Biochemist: Our target is a nucleotidyltransferase from Campylobacterota. The site mixes aromatic and aliphatic side chains with lysines, so how does a nanobody cover the greasy parts while accommodating the charges beside them?

The target sequence is: MINSNEIILKLKELRPIYEKEGMKLIGIFGSFAKNSATENSDIDILYELDTKKFYERNEGFKSFLRIKEIKEELKNIFKRDIDLCAKSGLSNTGEKYILGNTIYV

The starting nanobody is: DVQLVESGGGLVQAGGSLRLSCAASGFTIRDYIMYWGRQAPGKGREWVSGIESKTDKTYYADSVKGRFTISRDNAKNTLYLQMNNLKPEDTALYYCARLVDSYGGREYWGQGTQVTVSS

Structure prediction before any mutation:
């Protein structure tokens, strides 16, 4: 089973690729960050968008589609389900909890 | 309160047609990007078709291009999906959704309407 260290190393490899198009990979949270993951656990990845850069190529519905494509790309890389969570979509309470329990890339 | 209520699903033979409706309340669908998704048994959710808020530009997943048509009636505050030439692989729970403009945030979606396509 893949572990959190292997996930982070791979995300560091991928980071400049996605940052070039405006998606900043921040880290992982959830079961892999807590060392409680099982064979059926999703990888929970936190990200943030540079909206100027991301919208340059992906405005409107295309932005939604590109994020779904990236989710599929990561699923194919890690061979398990991916949960992409935007930092901008968190409530103030959720942001504090998630960021406090994140292993950063 | 934002609510999305899907209807129009049912049992249909392969090659048949159905028209799904999504009645929206609590917001004006013209102002938002809307889409249809589906979830087949044993599979994850997938997007099917989307429509832009301003231009009414439409998007289709490759698996449904040429067979499905998304539209909306702003006067009735209702989103539609016309499904033609239905195939057994189109069997799924179909739901409509509203995107939040920030694209990393929230979606609002209904409970869905079941479409079952028999061979």
């Amino acid at each position: 089973m893949i572990n959190s260290n292997e996930i982070i190393l791979k995300l560091k490899e991928l980071r400049p690729i996605y940052e070039k198009e405006g998606m900043k990979l921040i880290g992982i949270f959830g079961s892999f960050a807590k060392n409680s993951a099982t064979e059926n656990s999703d990888i929970d990845i936190l990200y943030e968008l540079d909206t100027k850069k991301f919208y340059e190529r992906n405005e409107g519905f295309k932005s939604f589609l590109r994020i779904k494509e990236i989710k599929e790309e990561l699923k194919n890389i890690f061979k398990r389900d991916i949960d992409l969570c935007a930092k901008s979509g968190l409530s103030n309470t959720g942001e504090k909890y998630i960021l406090g329990n994140t292993i950063y890339v | 309160d934002v609510q999305l209520v899907e209807s129009g699903g049912g049992l249909v033979q392969a090659g048949g047609s159905l028209r799904l409706s999504c009645a929206a309340s609590g917001f004006t669908i013209r102002d938002y990007i809307m889409y249809w998704g589906r979830q087949a048994p044993g599979k994850g959710r997938e997007w099917v078709s989307g429509i832009e808020s301003k231009t009414d530009k439409t998007y289709y997943a490759d698996s449904v291009k040429g067979r499905f048509t998304i539209s909306r009636d702003n006067a009735k505050n209702t989103l539609y999906l016309q499904m033609n030439n239905l195939k057994p692989e189109d069997t799924a729970l179909y739901y409509c959704a509203r995107l939040v403009d920030s694209y990393g945030g929230r979606e609002y979606w209904g409970q869905g309407t079941q479409v079952t396509v028999s061979s």

Structural biologist: We can compare mutants, each against the best design so far, the reference. Every structure and every verdict on binding here is computed, not measured. All mutations are in the binder, and numbering runs sequentially along each chain, without an antibody scheme.

Biochemist: Good or bad for binding: isoleucine 33 to glutamine?

Structural biologist: Bad, in the prediction. Ile33, in CDR1, rests against the target's Gly60 and Phe61. The mutant has no reliable pose, so I can only infer that a polar amide suits that aromatic patch poorly. Isoleucine stays.

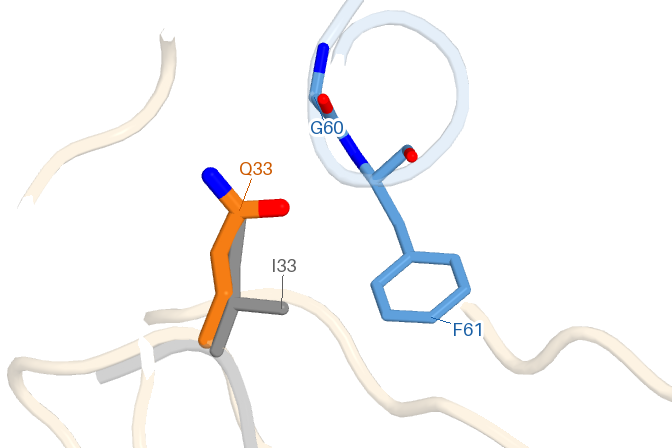
Isoleucine 33 to glutamine beside target Gly60 and Phe61, with the old side chain gray, the new one orange and target residues blue. Only one of the repeated predictions is pictured each time, with dashes for its possible hydrogen bonds; the description keeps to bonds found in a majority of the models.

Biochemist: Does glycine 104 to asparagine, with glycine 105 to leucine, make binding tighter or looser?

Structural biologist: Far tighter, as modelled, and this becomes the reference. Neither CDR3 glycine holds a steady contact. Now Asn104 hydrogen-bonds to the backbone of target Ala86, and Leu105 lies against target Phe64, Ile67, Lys68 and Lys71. Lysine's long hydrocarbon stem makes it a reasonable neighbor for leucine.

Binder Ser102 and Glu107 also gain contact with target Phe64, binder Tyr103 hydrogen-bonds to target Tyr55, and binder Lys57 no longer sits near the like charge of target Lys62. This comparison cannot divide the credit between the mutations.

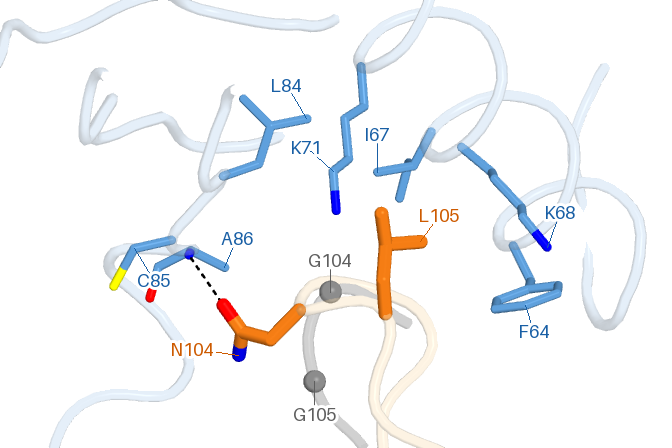
Glycine 104 to asparagine and glycine 105 to leucine near target Phe64, Ile67 and Ala86, with the old binder laid onto the new pose.

Biochemist: Is binding enhanced by tyrosine 35 to methionine?

Structural biologist: No, predicted binding is diminished. Either side chain at this CDR1 position touches target Phe61 and Phe64, but the surroundings shift. Despite some new packing elsewhere, binder Asn104 loses its hydrogen bond, binder Leu105 leaves target Lys68, and the two like-charged lysines are close again. A rigid ring may position the binder better than a flexible chain.

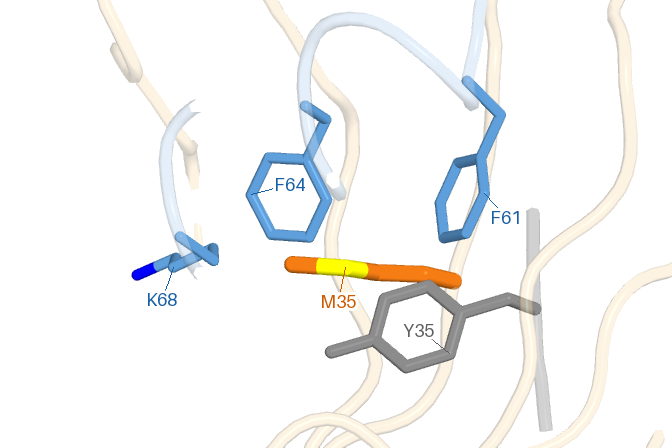
Tyrosine 35 to methionine, with target Phe61, Phe64 and Lys68.

Biochemist: Is isoleucine 33 to phenylalanine, plus tyrosine 59 to leucine, an improvement?

Structural biologist: No, it is computed to be a large step backward. Phe33 keeps target Phe61 but loses Gly60, while Leu59, in CDR2, meets target Phe61 and Lys62 as the tyrosine does. Binder Glu52 loses its hydrogen bond to the Phe61 backbone, and binder Glu107 comes off target Phe64. Both replacements are hydrophobic, so shape probably matters, though either could be responsible.

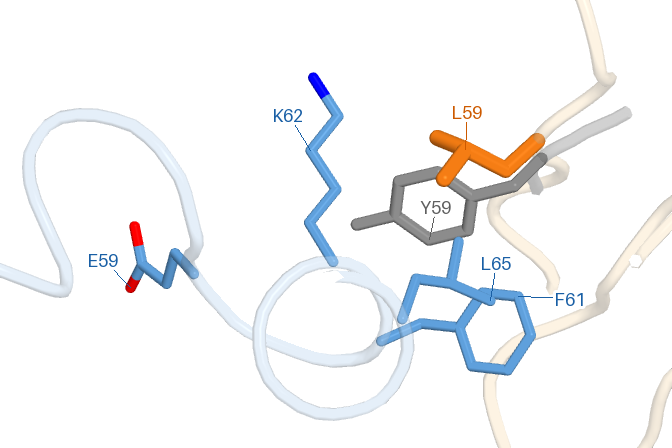
Tyrosine 59 to leucine, with target Phe61, Lys62 and Leu65.

Biochemist: With leucine 99 to threonine and leucine 105 to aspartate, does it bind more tightly?

Structural biologist: No, it is expected to bind far less tightly. In the reference, both CDR3 leucines touch target Phe64. The mutant cannot be placed with confidence, but trading two hydrocarbon side chains for a polar and a charged one plausibly makes that surface costlier to cover.

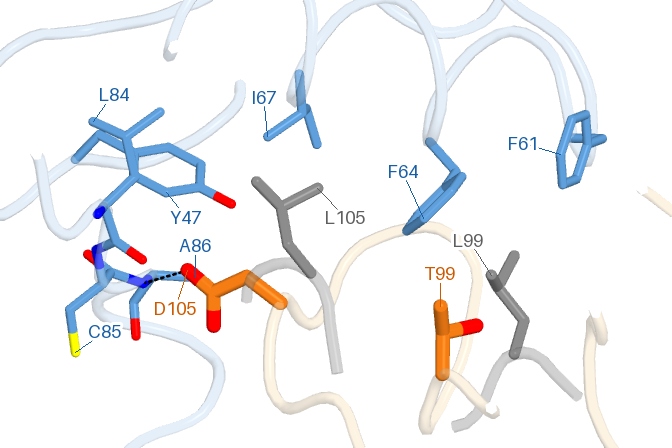
Leucine 99 to threonine and leucine 105 to aspartate, with target Phe61, Phe64 and Ile67.

Biochemist: Tyrosine 103 to leucine: good or bad?

Structural biologist: Good, by prediction, and Leu103 joins the reference. Both residues make a backbone hydrogen bond to target Tyr47 and touch target Leu49. Leucine gives up the packing and hydrogen bond with target Tyr55 and reaches target Ala86 instead. A compact nonpolar group may fit better here, and a hydrogen bond can be worth little when water can replace it.

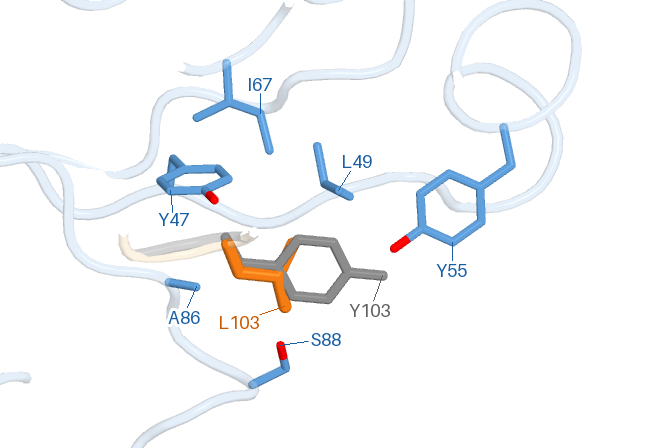
Tyrosine 103 to leucine among target Tyr47, Leu49, Tyr55 and Ala86.

Biochemist: Would leucine 103 to aspartate, with leucine 105 to tyrosine, bind more tightly or more loosely?

Structural biologist: Much more loosely, the model says. Asp103 keeps the backbone bond and hydrogen-bonds to target Tyr55, but abandons target Leu49 and Ala86. Tyr105 touches target Ser63, Phe64 and Ile67, missing both lysines, and binder Asn104 loses its hydrogen bond. The new polar contact apparently cannot repay these losses.

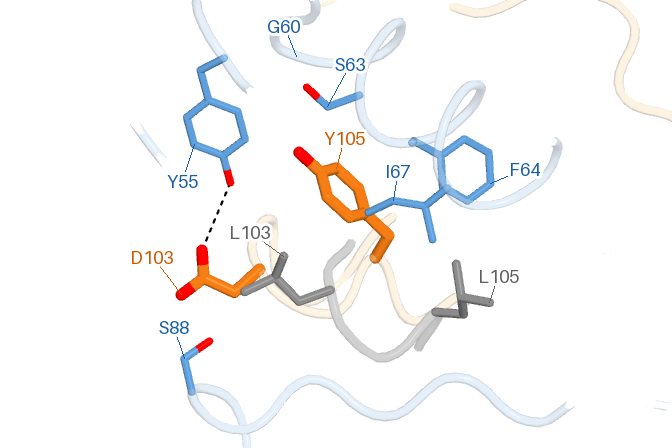
Leucine 103 to aspartate and leucine 105 to tyrosine near target Tyr55, Ser63, Phe64 and Ile67, with the old binder laid onto the new pose.

Biochemist: Do tyrosine 35 to isoleucine and glutamate 107 to methionine enhance binding?

Structural biologist: No, together they diminish it in the prediction. Ile35 still touches target Phe61 and Phe64. Met107, in CDR3, keeps Phe64 but cannot form glutamate's salt bridge with target Lys68. Extra packing by binder Trp47 and Glu52 does not seem to compensate. The cost could lie in the lost charge, the lost ring or both.

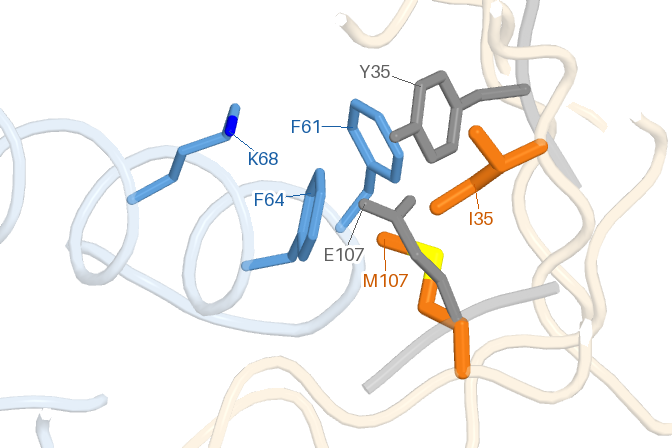
Tyrosine 35 to isoleucine and glutamate 107 to methionine, with target Phe61, Phe64 and Lys68.

Biochemist: Does isoleucine 33 to proline, with leucine 105 to valine, improve on the reference?

Structural biologist: No, it is a large predicted setback. Pro33 loses target Gly60 and only grazes Phe61. Val105 keeps target Phe64 and Ile67 but falls short of Lys68 and Lys71. Binder Glu52 and Leu99 gain contact with Phe61, yet the smaller side chains probably leave the interface underfilled.

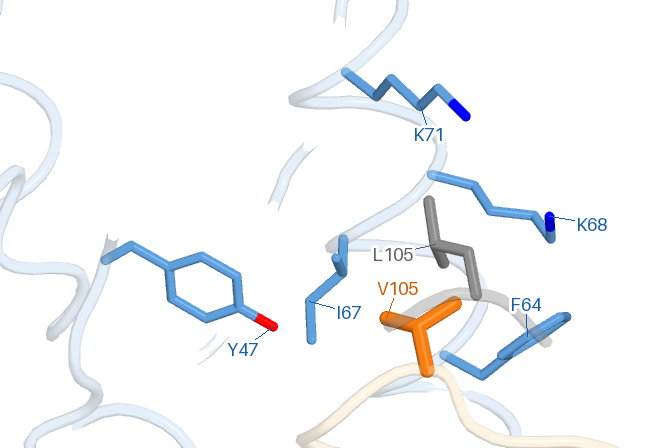
Leucine 105 to valine, with target Phe64, Ile67, Lys68 and Lys71.

Biochemist: Is binding tighter with leucine 105 to isoleucine and glutamate 107 to tyrosine?

Structural biologist: No, it is computed to be far weaker, with no trustworthy pose to explain why. Tyrosine lacks the charge that pairs with target Lys68, and isoleucine branches nearer the backbone, so it may not match leucine's fit against the target helix. Both ideas are conjecture.

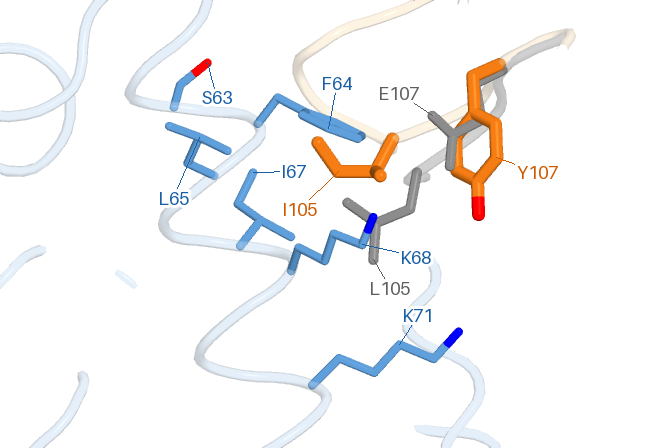
Leucine 105 to isoleucine and glutamate 107 to tyrosine near target Phe64, Ile67 and Lys68, with the mutant laid onto the earlier design's pose.

Biochemist: Good or bad: tyrosine 59 to tryptophan together with leucine 105 to glutamine?

Structural biologist: Very bad for predicted binding. Trp59 retains target Phe61 and Lys62. Gln105 touches target Phe64 and Ile67 and hydrogen-bonds to the Phe64 backbone, but loses Lys68 and Lys71. Stripping water from an amide may cost more than that bond returns, although the bulkier tryptophan could contribute too.

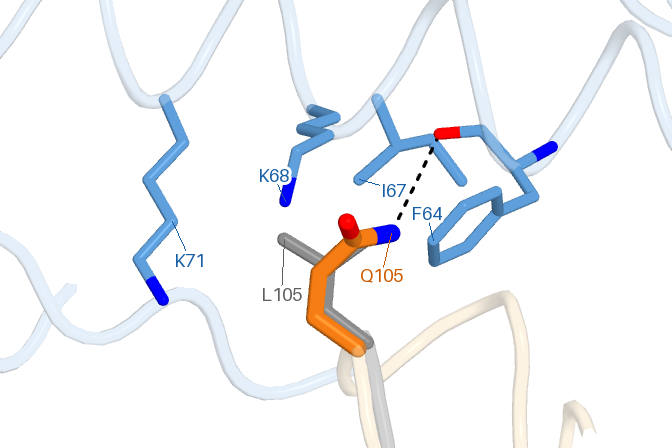
Leucine 105 to glutamine, with target Phe64, Ile67, Lys68 and Lys71.

Biochemist: Does the serine 102 to isoleucine mutant hold the target more tightly or more loosely?

Structural biologist: More tightly, as modelled, so it becomes the reference. Ser102, in CDR3, touches only target Phe64, whereas isoleucine also reaches target Gly60 and Ser63. The other contacts are unchanged, which suggests that the gain comes from covering more surface around that ring.

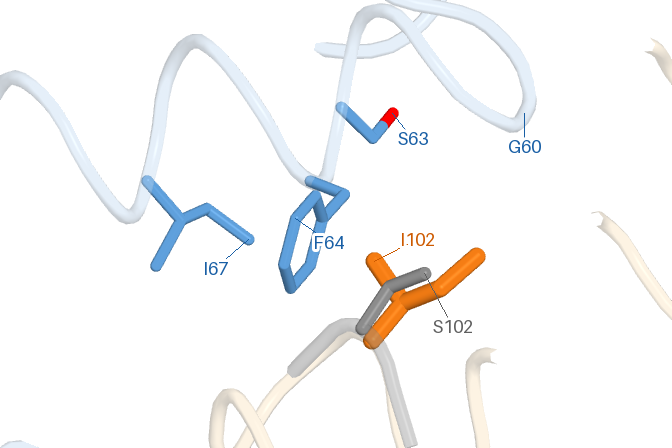
Serine 102 to isoleucine, with target Gly60, Ser63, Phe64 and Ile67.

Biochemist: Is binding enhanced by glycine 50 to aspartate?

Structural biologist: No, it is predicted to be greatly diminished. Gly50, in CDR2, hardly brushes target Phe61, while aspartate presses against it. Binder Tyr59 loses that ring, binder Glu52 loses its bond to the Phe61 backbone, and binder Ile33 loses target Gly60, although binder Leu99 gains Phe61. Glycine probably leaves room that a carboxylate crowds.

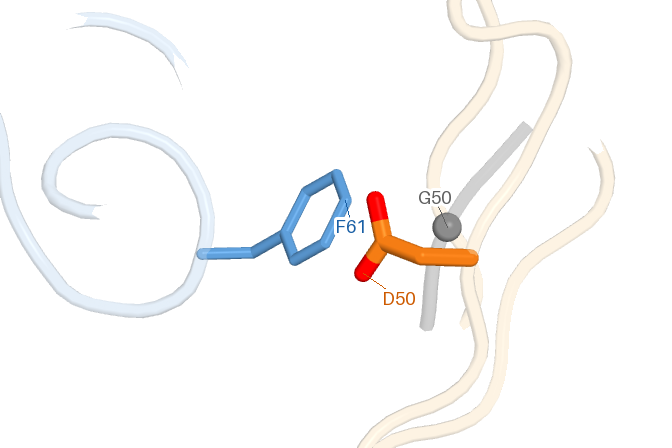
Glycine 50 to aspartate beside target Phe61.

Biochemist: Is asparagine 104 to serine an improvement?

Structural biologist: No, a big step backward in the model. The hydrogen bond to the backbone of target Ala86 disappears, and serine finds no lasting contact. It is polar too, but presumably too short to fit as asparagine does.

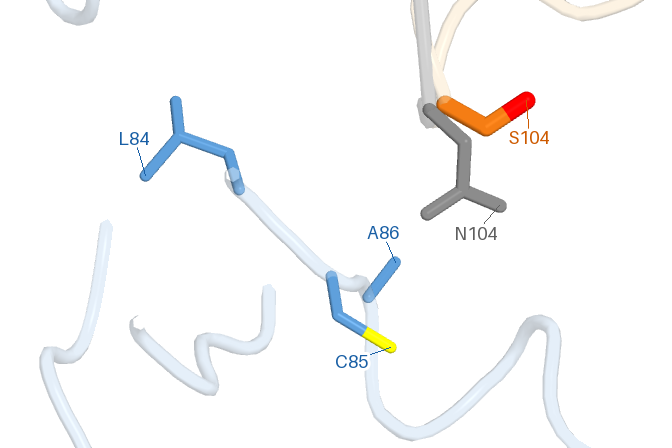
Asparagine 104 to serine, with target Leu84, Cys85 and Ala86.

Biochemist: Does asparagine 104 to tyrosine bind more tightly than the reference?

Structural biologist: No, far less tightly, by prediction. Tyrosine still hydrogen-bonds to the backbone of target Ala86 and adds packing against target Cys85, Ala86 and Gly89, so the contacts do not explain the result. The bond alone is evidently insufficient, and asparagine's size may matter as well.

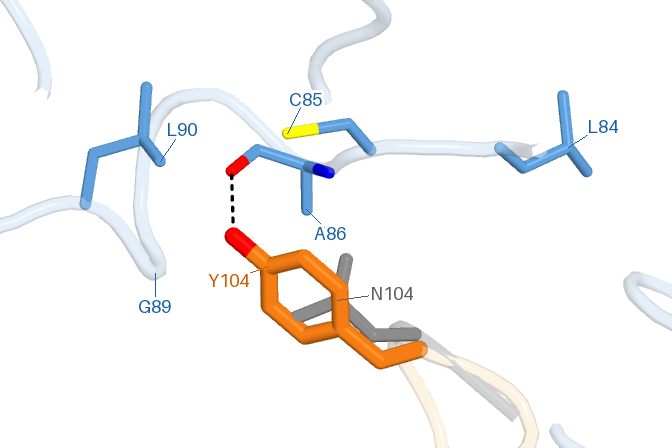
Asparagine 104 to tyrosine, with target Cys85, Ala86 and Gly89.

Biochemist: Good or bad for binding: valine 100 to isoleucine?

Structural biologist: Neither, as predicted binding is about the same. Neither side chain at this CDR3 position makes steady contact with the target, so the extra carbon likely has nothing to cover. Valine stays.

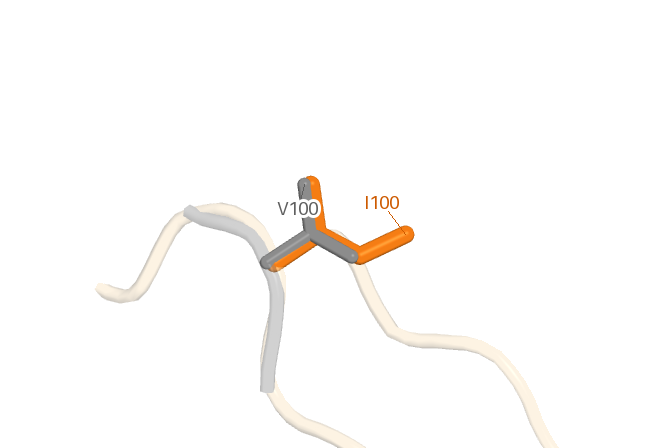
Valine 100 to isoleucine, with no target residue close enough to be drawn.

Biochemist: Which design comes out best overall?

Structural biologist: The one combining serine 102 to isoleucine, tyrosine 103 to leucine, glycine 104 to asparagine and glycine 105 to leucine. It is predicted to bind far better than the start, with a confidently modelled interface.

Its sequence is: DVQLVESGGGLVQAGGSLRLSCAASGFTIRDYIMYWGRQAPGKGREWVSGIESKTDKTYYADSVKGRFTISRDNAKNTLYLQMNNLKPEDTALYYCARLVDILNLREYWGQGTQVTVSS

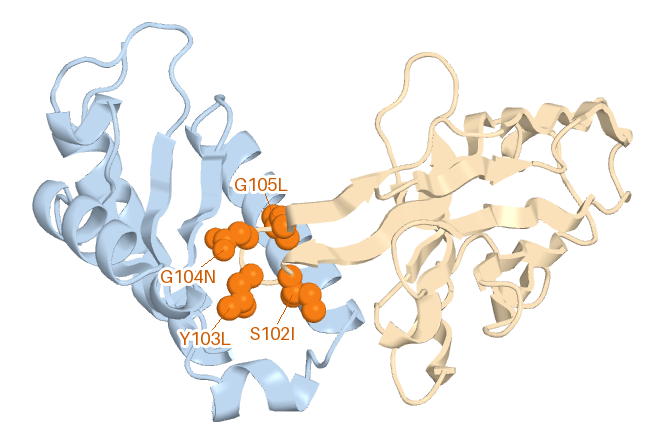
The whole final complex, with the target pale blue, the binder pale orange and the side chains that differ from the start as orange spheres.

Biochemist: So what does this target want from a binder?

Structural biologist: The predictions favor a closely fitted hydrophobic cover for target Phe61 and Phe64. The binder's Ile33, Tyr35, Tyr59 and framework Trp47 surround the first ring, with Gly50 leaving room. Its Tyr35, Leu99, Ile102 and Leu105 meet the second, and its compact Leu103 covers target Leu49 and Ala86.

Polar groups are favored where they have a partner and fit: binder Asn104 and Glu52 at the backbones of target Ala86 and Phe61, and binder Glu107 opposite target Lys68. In the binder, the predictions argue against glutamine at 33, losing the ring at 35, aspartate at 50, and a shorter or much bulkier residue at 104. Every mutant replacing Leu105 also fares far worse, though each carries a second mutation, so leucine remains the best-supported choice there.